Designing a minibinder for a Bacteroidales HEAT repeat protein

The target is a HEAT repeat domain-containing protein from Bacteroidales, or possibly one domain of it. Its binding site is mostly helical, with aromatic and aliphatic side chains lying among polar and acidic ones. The binder is a helical miniprotein of 73 residues. Nothing here is measured: all structures and changes in binding are computed predictions.

Target sequence: MEQFDDTCKALTTFRMAAAAQVAATECGDYKKGNNAFDRVIHILKYLKGLGNMNELEALLSDSNVGVRMFAAYGLLPTSPKIAVPVLKEISQREDIHSLTAKATLEQWEQGTLIYPF

Starting binder sequence: MKKLSRKERIKRGAKVYGFFFNQIENLSLEKKEEAIESLKKLIEKYKDNPKVVESYEILIEAIEALMEEKKAQ

Computed backbone of the complex, before any changes:
Amino acid sequence: MEQFDDTCKALTTFRMAAAAQVAATECGDYKKGNNAFDRVIHILKYLKGLGNMNELEALLSDSNVGVRMFAAYGLLPTSPKIAVPVLKEISQREDIHSLTAKATLEQWEQGTLIYPF
Amino acid sequence: MKKLSRKERIKRGAKVYGFFFNQIENLSLEKKEEAIESLKKLIEKYKDNPKVVESYEILIEAIEALMEEKKAQ
């Protein structure tokens, strides 16, 4: 299997998991939300191991706020110039995702953001 | 009627929104207070959804417990 095909599948799965996490969070289904988050983290770890985190850049403009948020979260260490504005835009929202984006930005700005991968 | 310990309140918050709570956990007291105020506004905005309101109340209680822990010397 070509590396491009594997990355393409990883990005499709990432979009589905990120969207599922947001949907579950918005309805209070924390079991589904946490399971979806674990899948997002697994995919981020996979992409990092291949040196393919830059593939998330295309997802920074996705229509789903969860996809944008988790893509920006993954890109902060290597591409803050494009990730930070996305999190700032999300922080303008009037929902729970604004709080997540603000907290992530604050930790990154303070140098205290810790990744589980 | 049940009185929840500080540790139990923190555990409930982490269980309700694991990723979100992890992002809040190490914020300064000032930023934690801002998060609580924002959650209170969201509770009023989403008051017709009791499951969401309960989730946000659990988060507020967990953040308050973290602040109590940090203020203890």

Each design makes one or two replacements in the template, meaning the best binder so far.

What does N22T/Y56I do to the binder's predicted affinity? Nothing meaningful, so the template stays. In binder helix 2, Thr22 makes a backbone hydrogen bond to the target's Gln107, which Asn22 only grazes. In helix 4, Ile56 gives up the tyrosine's contact with target Ile96. The two effects may cancel, or both may be small.

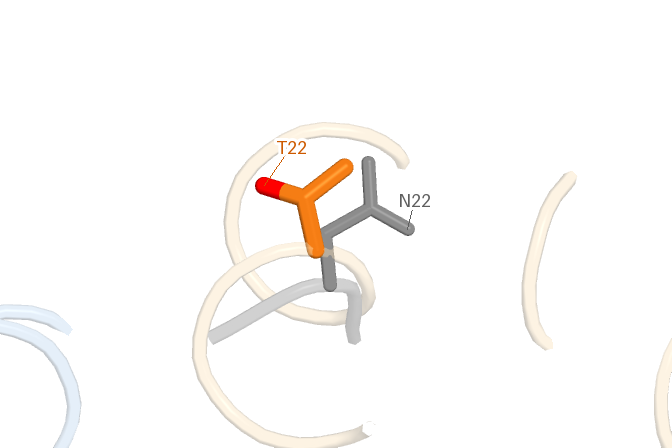
N22T, with the old side chain gray and the new one orange; target residues are blue in close-ups, but none is near enough here. In every panel, a dashed line is a polar contact in that particular model; the text follows the consensus of the predictions, so the two can differ.

Is the L42Y variant predicted to bind more tightly than the template? No, less tightly. Leu42, in binder helix 3, rests against the target's Asp95, Ile96 and Leu99. Tyrosine keeps these partners, reaches Glu94 and hydrogen-bonds to the Asp95 backbone, but binder Lys31 loses touch with target Glu106. The larger ring may shift how the helix sits.

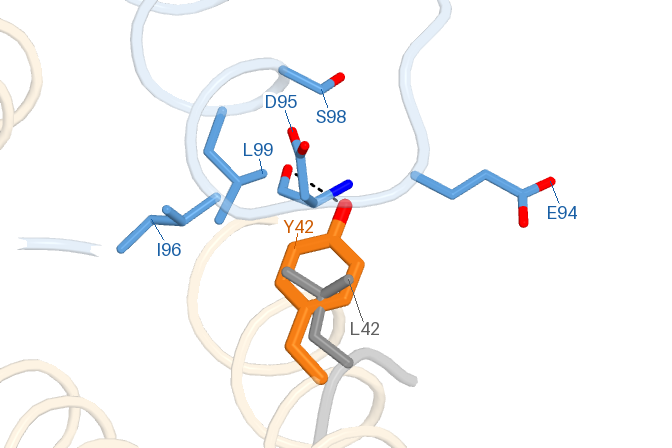
L42Y beside target Glu94, Asp95, Ile96 and Leu99.

Does Q23M strengthen the modelled binding? No, it stays about the same, and glutamine remains. Gln23, in binder helix 2, hydrogen-bonds to the target's Thr104. Methionine trades that bond for packing against Thr104 and Leu113, while keeping the contact with Ala103 and the backbone bond to Gln107. The exchange appears to be an even one.

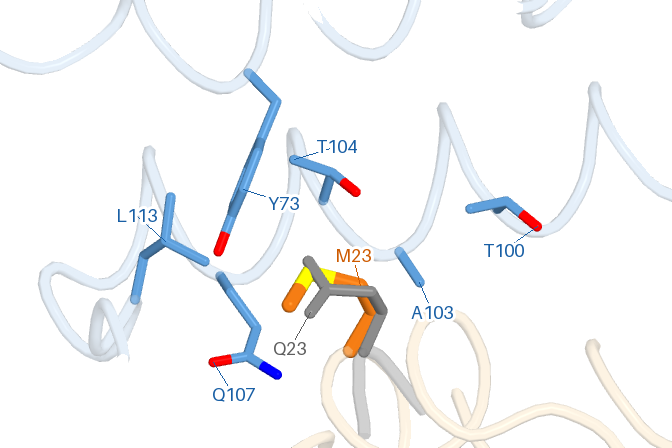
Q23M among target Ala103, Thr104, Gln107 and Leu113.

Any predicted binding penalty from K51Y? Yes, there is one. Lys51, in binder helix 4, skims the target's Cys27 and Gly28, whereas tyrosine settles against Gly28. That contact does not explain the loss, though removing a positive charge near an acidic stretch of the target might.

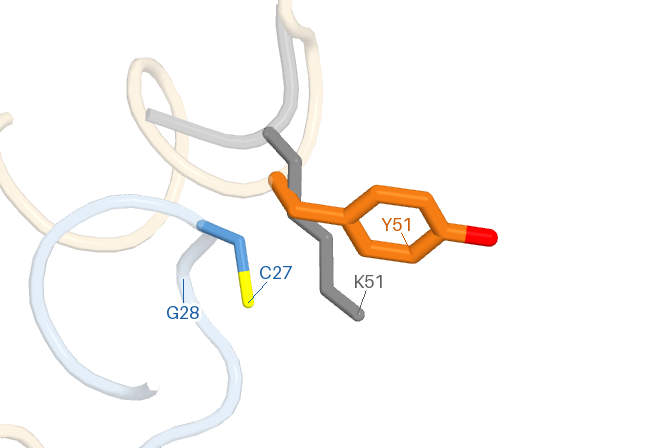
K51Y next to target Cys27 and Gly28.

Does the I24W/K31H variant gain or lose computed affinity compared with the template? It loses affinity. Trp24, in binder helix 2, lies against the target's Leu99 and Ala103, where isoleucine hardly reaches Ala103. His31, in helix 3, keeps lysine's contact with target Glu106 and adds a hydrogen bond. However, binder Phe19, Phe20 and Gln23 lose their respective contacts with target Thr100, Leu99 and Ala103, although Phe20 finds target Phe70. The pair seems to unseat helix 2.

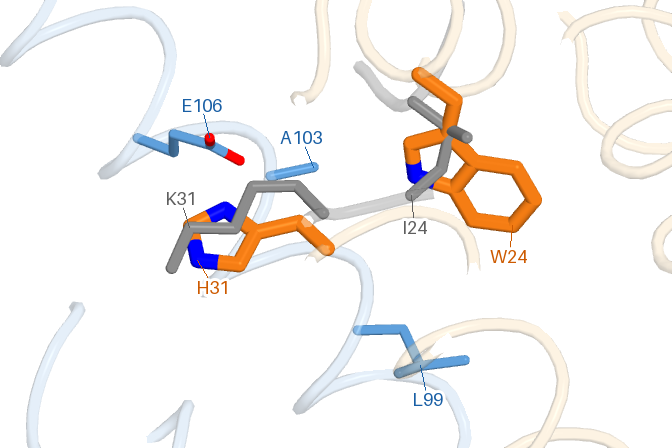
I24W/K31H with target Leu99, Ala103 and Glu106.

What does K15E do to the expected affinity? It holds steady, and lysine stays. Position 15, in binder helix 1, hydrogen-bonds to the target's Asn34 through its backbone in both versions, which probably explains why reversing the side chain's charge matters so little.

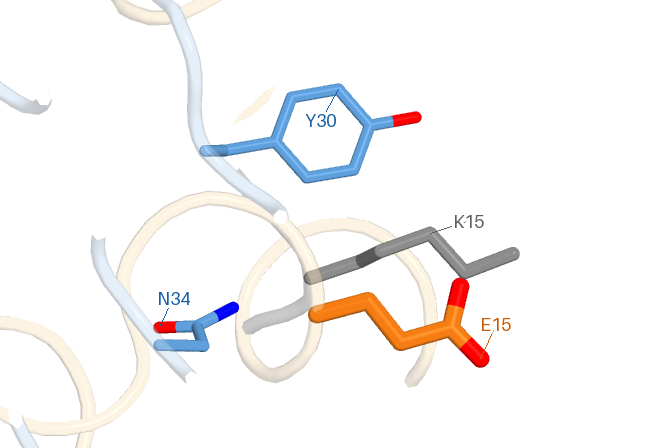
K15E near target Tyr30 and Asn34.

Is the Y17R/F19M variant expected to bind more tightly than the template? No, less tightly. In a binder loop, Arg17 exchanges tyrosine's contact with target Thr25 for a hydrogen bond to Thr100. In helix 2, Phe19 nestles among the target's Phe37, Phe70, Tyr73 and Thr100, while methionine meets only Phe37 and Pro116. Binder Phe20 and Gln23 also lose packing. Leaving the aromatic cluster is a plausible cost, though either replacement could contribute.

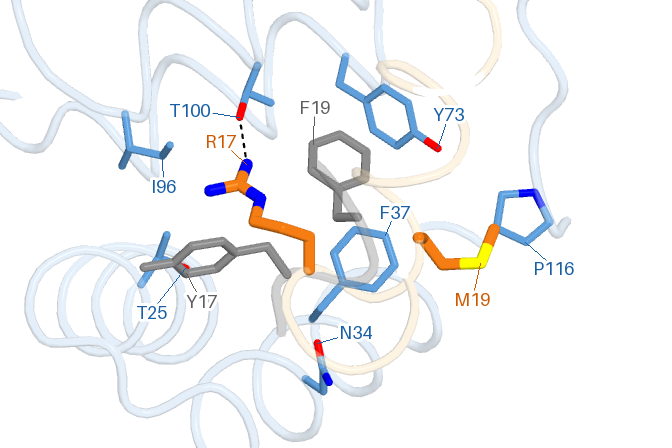
Y17R/F19M with target Thr25, Phe37, Tyr73, Thr100 and Pro116.

Does A35Y/S38Y strengthen the predicted binding? No, it gets far weaker. In binder helix 3, Ala35 brushes the target's Leu99 and Ser38 rests on it. Both tyrosines contact Leu99, and between them they hydrogen-bond to target Arg93, Asp95, Ser98, Ala103 and Glu106. Yet binder Gly18 and Gln23 lose their bonds to target Asn34 and Thr104, and binder Leu27 leaves Ala103. Two big rings in place of small side chains may prop the interface open.

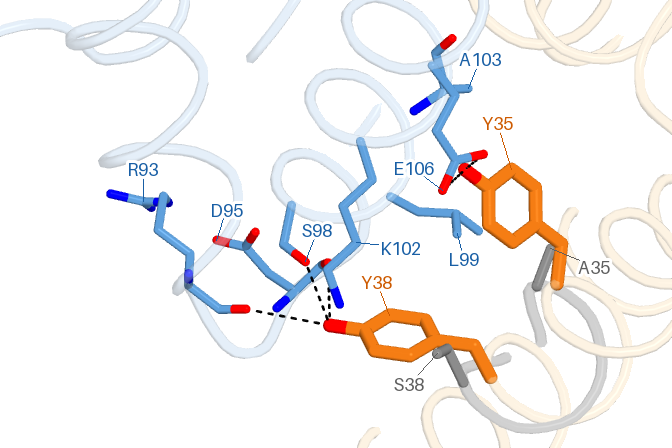
A35Y/S38Y facing target Arg93, Asp95, Ser98, Leu99, Ala103 and Glu106.

Any computed binding penalty from G18K? None; it brings a gain, and this design becomes the template. Gly18, in binder helix 2, offers only a backbone hydrogen bond to the target's Asn34. Lysine keeps it, lies along Asn34 and Phe37, and forms a salt bridge with Asp38. Its long hydrocarbon stem and positive tip seem well matched to an aromatic ring beside an acid.

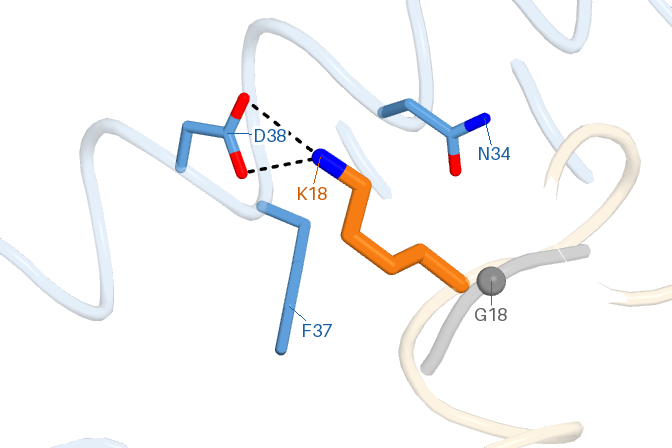
G18K with target Asn34, Phe37 and Asp38.

Does F19Y/K51G gain or lose predicted affinity against this new template? It loses a great deal. Binder Tyr19 keeps phenylalanine's contacts, now target Phe37, Met69, Phe70, Tyr73 and Thr100, and adds a hydrogen bond to Thr104. Binder position 51 remains at the fringe as glycine. The contacts leave the drop unexplained, but burying a hydroxyl could be costly, and glycine could loosen helix 4.

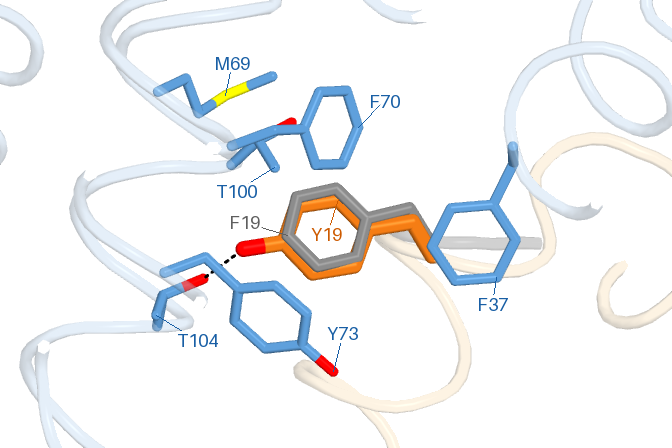
F19Y amid target Phe37, Met69, Phe70, Tyr73, Thr100 and Thr104.

What does Q23M do to modelled affinity with the binder's Lys18 in place? Nothing of note, so it is not kept. Methionine again gives up the hydrogen bond to target Thr104 and leans on Thr104 and Leu113, apparently recovering about as much as it loses.

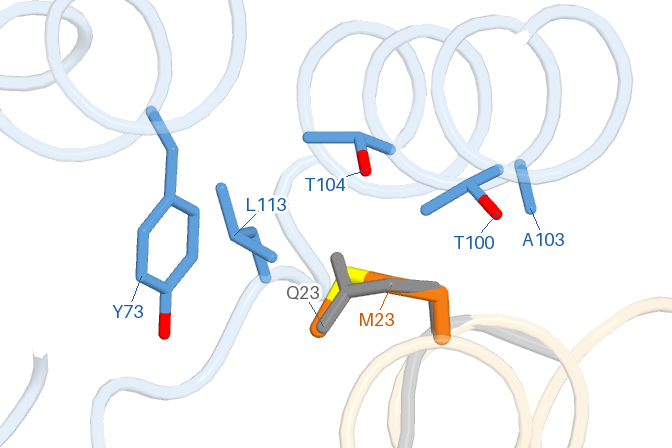
Q23M beside target Ala103, Thr104 and Leu113.

Is the F19M/K51H variant predicted to bind more tightly than the template? No, far less tightly. Binder Met19 stays among the target's aromatic residues but loses Met69, and binder His51 meets target Gly28 more fully than lysine does. The hydrogen bond from binder Gln23 to target Thr104 also disappears. A flexible chain may fill the pocket less well than a flat ring, although losing Lys51 may share the blame.

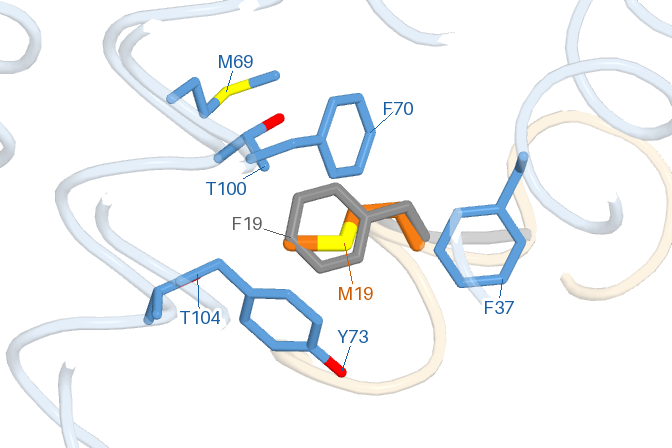
F19M surrounded by target Phe37, Met69, Phe70, Tyr73 and Thr100.

Does K15S/K18N strengthen the computed binding? No, it gets weaker. Both binder positions retain their backbone bonds to the target's Asn34, and Asn18 still touches Asn34 and Phe37. Being neutral, however, asparagine cannot form the salt bridge with target Asp38. That is the likelier cause, since position 15 tolerates glutamate, but the two replacements are not separated.

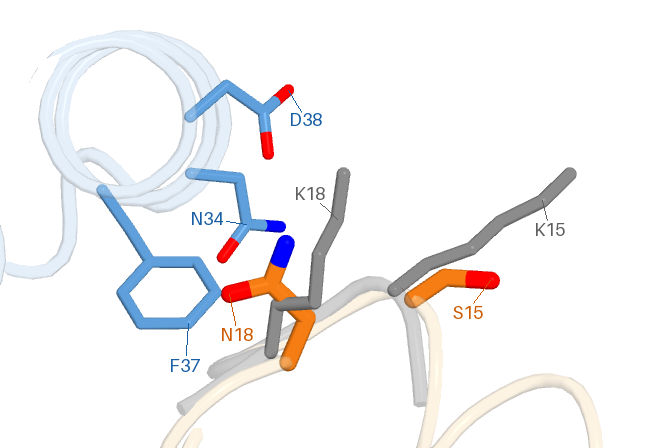
K15S/K18N near target Asn34, Phe37 and Asp38.

Any expected binding penalty from F19V? Yes, a penalty. Binder Val19 keeps the target's Phe37 and Phe70 and picks up Gln21, but no longer reaches Met69, Tyr73 or Thr100. Binder Phe20 moves from target Leu99 to Phe70 and Tyr73, and binder Gln23 loses its bond to Thr104. Valine appears too small for the pocket, leaving its neighbors to rearrange around the gap.

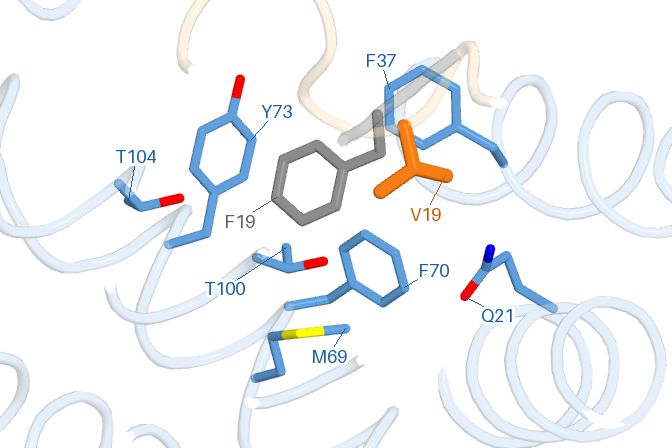
F19V with target Gln21, Phe37, Met69, Phe70, Tyr73 and Thr100.

Does Y17N/S38G gain or lose modelled affinity relative to the template? It gains, and both replacements are carried forward. In the binder loop, Tyr17 contacts the target's Thr25 and Ile96 and hydrogen-bonds to Thr100, whereas asparagine only skims the surface. In helix 3, Gly38 gives up most of serine's contact with target Leu99. Lost contacts do not explain a gain. Smaller residues may ease crowding, but neither replacement can be credited alone.

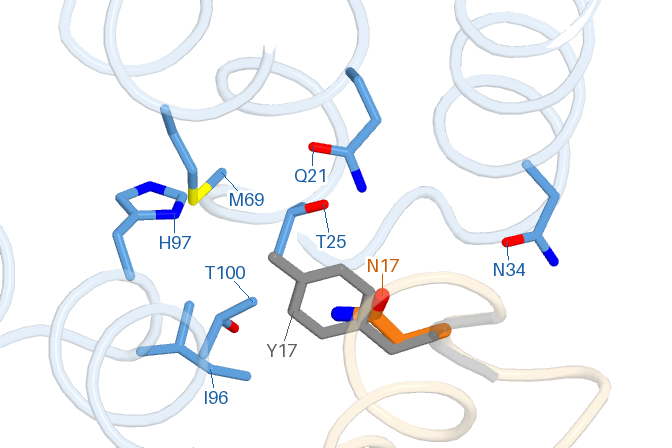
Y17N near target Gln21, Thr25, Asn34, Ile96 and Thr100.

What does V16A/K18S do to the predicted affinity? It lowers it. Position 16, in binder helix 1, has little contact with the target as either valine or alanine. Binder Ser18 stays against target Phe37 and adds a second hydrogen bond to Asn34, but loses packing on Asn34 and the salt bridge with Asp38. The extra bond seems insufficient to make up for what the pair removes.

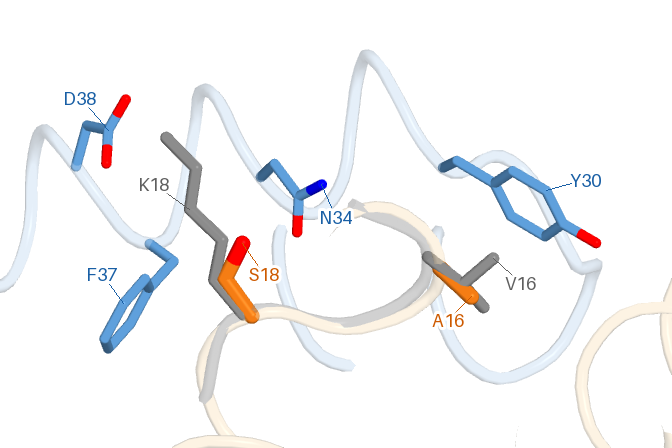
V16A/K18S with target Tyr30, Asn34, Phe37 and Asp38.

Is a Q23M variant of this template expected to bind more tightly? No, about as tightly, so glutamine stays. Here methionine reaches the target's Tyr73 as well as Thr104 and Leu113, yet even this broader packing appears only to offset the lost hydrogen bond to Thr104.

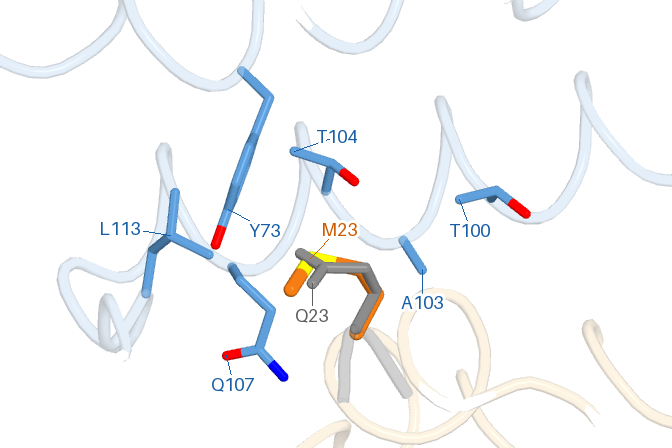
Q23M among target Tyr73, Ala103, Thr104, Gln107 and Leu113.

Does K18A/V52T strengthen the modelled binding? No, it weakens it. Binder Ala18 keeps the backbone bond to target Asn34 and the contact with Phe37, but loses the Asn34 packing and the Asp38 salt bridge. In binder helix 4, Thr52 swaps valine's contact with target Cys27 for a hydrogen bond to the Glu26 backbone. Either could matter, though all three designs that remove Lys18 fare worse.

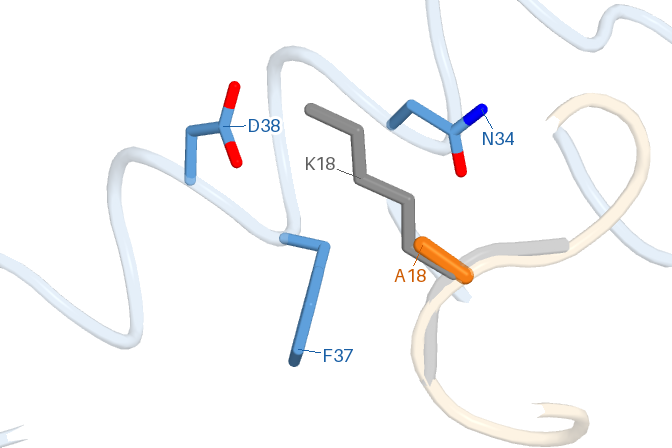
K18A beside target Asn34, Phe37 and Asp38.

Any predicted binding penalty from K15E in this template? None, and no bonus either, so the template stands. Glutamate preserves the backbone bond to the target's Asn34, again suggesting that the main chain does the work at this position.

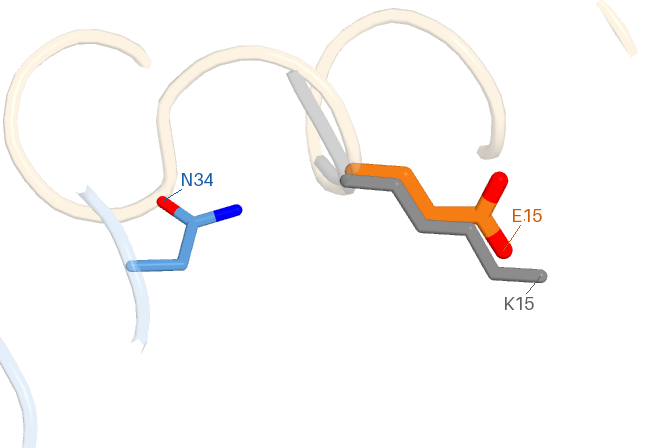
K15E next to target Asn34.

The best design overall carries Y17N/G18K/S38G. It is predicted to bind far better than the starting binder, and its interface is modelled with confidence.

Final binder sequence: MKKLSRKERIKRGAKVNKFFFNQIENLSLEKKEEAIEGLKKLIEKYKDNPKVVESYEILIEAIEALMEEKKAQ

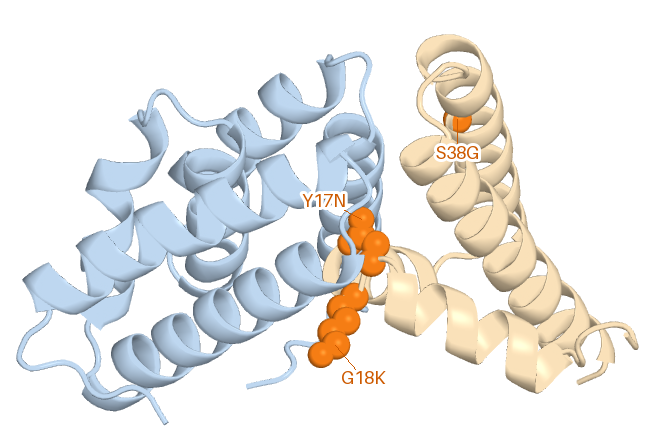
The final complex, with the target pale blue, the binder pale orange and the side chains that differ from the start as orange spheres.

What does this target want from a binder? The predictions favor an interface centered on binder helix 2. Position 19 is best served by phenylalanine, set among the target's Phe37, Met69, Phe70, Tyr73 and Thr100. Position 18 favors lysine, which lies along target Phe37 and pairs with Asp38. Position 23 accepts either glutamine's hydrogen bond or methionine's packing at target Thr104. Around this center, binder Phe20, Leu39, Leu42 and Tyr56 cover the hydrophobic patch at target Ile96 and Leu99, and binder Lys45 pairs with target Glu94. Binder position 15 bonds through its backbone and takes either charge.

The predictions also favor smaller residues at binder positions 17 and 38, at least together. They argue against replacing the binder's Phe19 or Lys18, against tyrosine at 42 or 51, and against the bulky pairs A35Y/S38Y and I24W/K31H. On this surface, new contacts from a large ring often come at the expense of those already in place.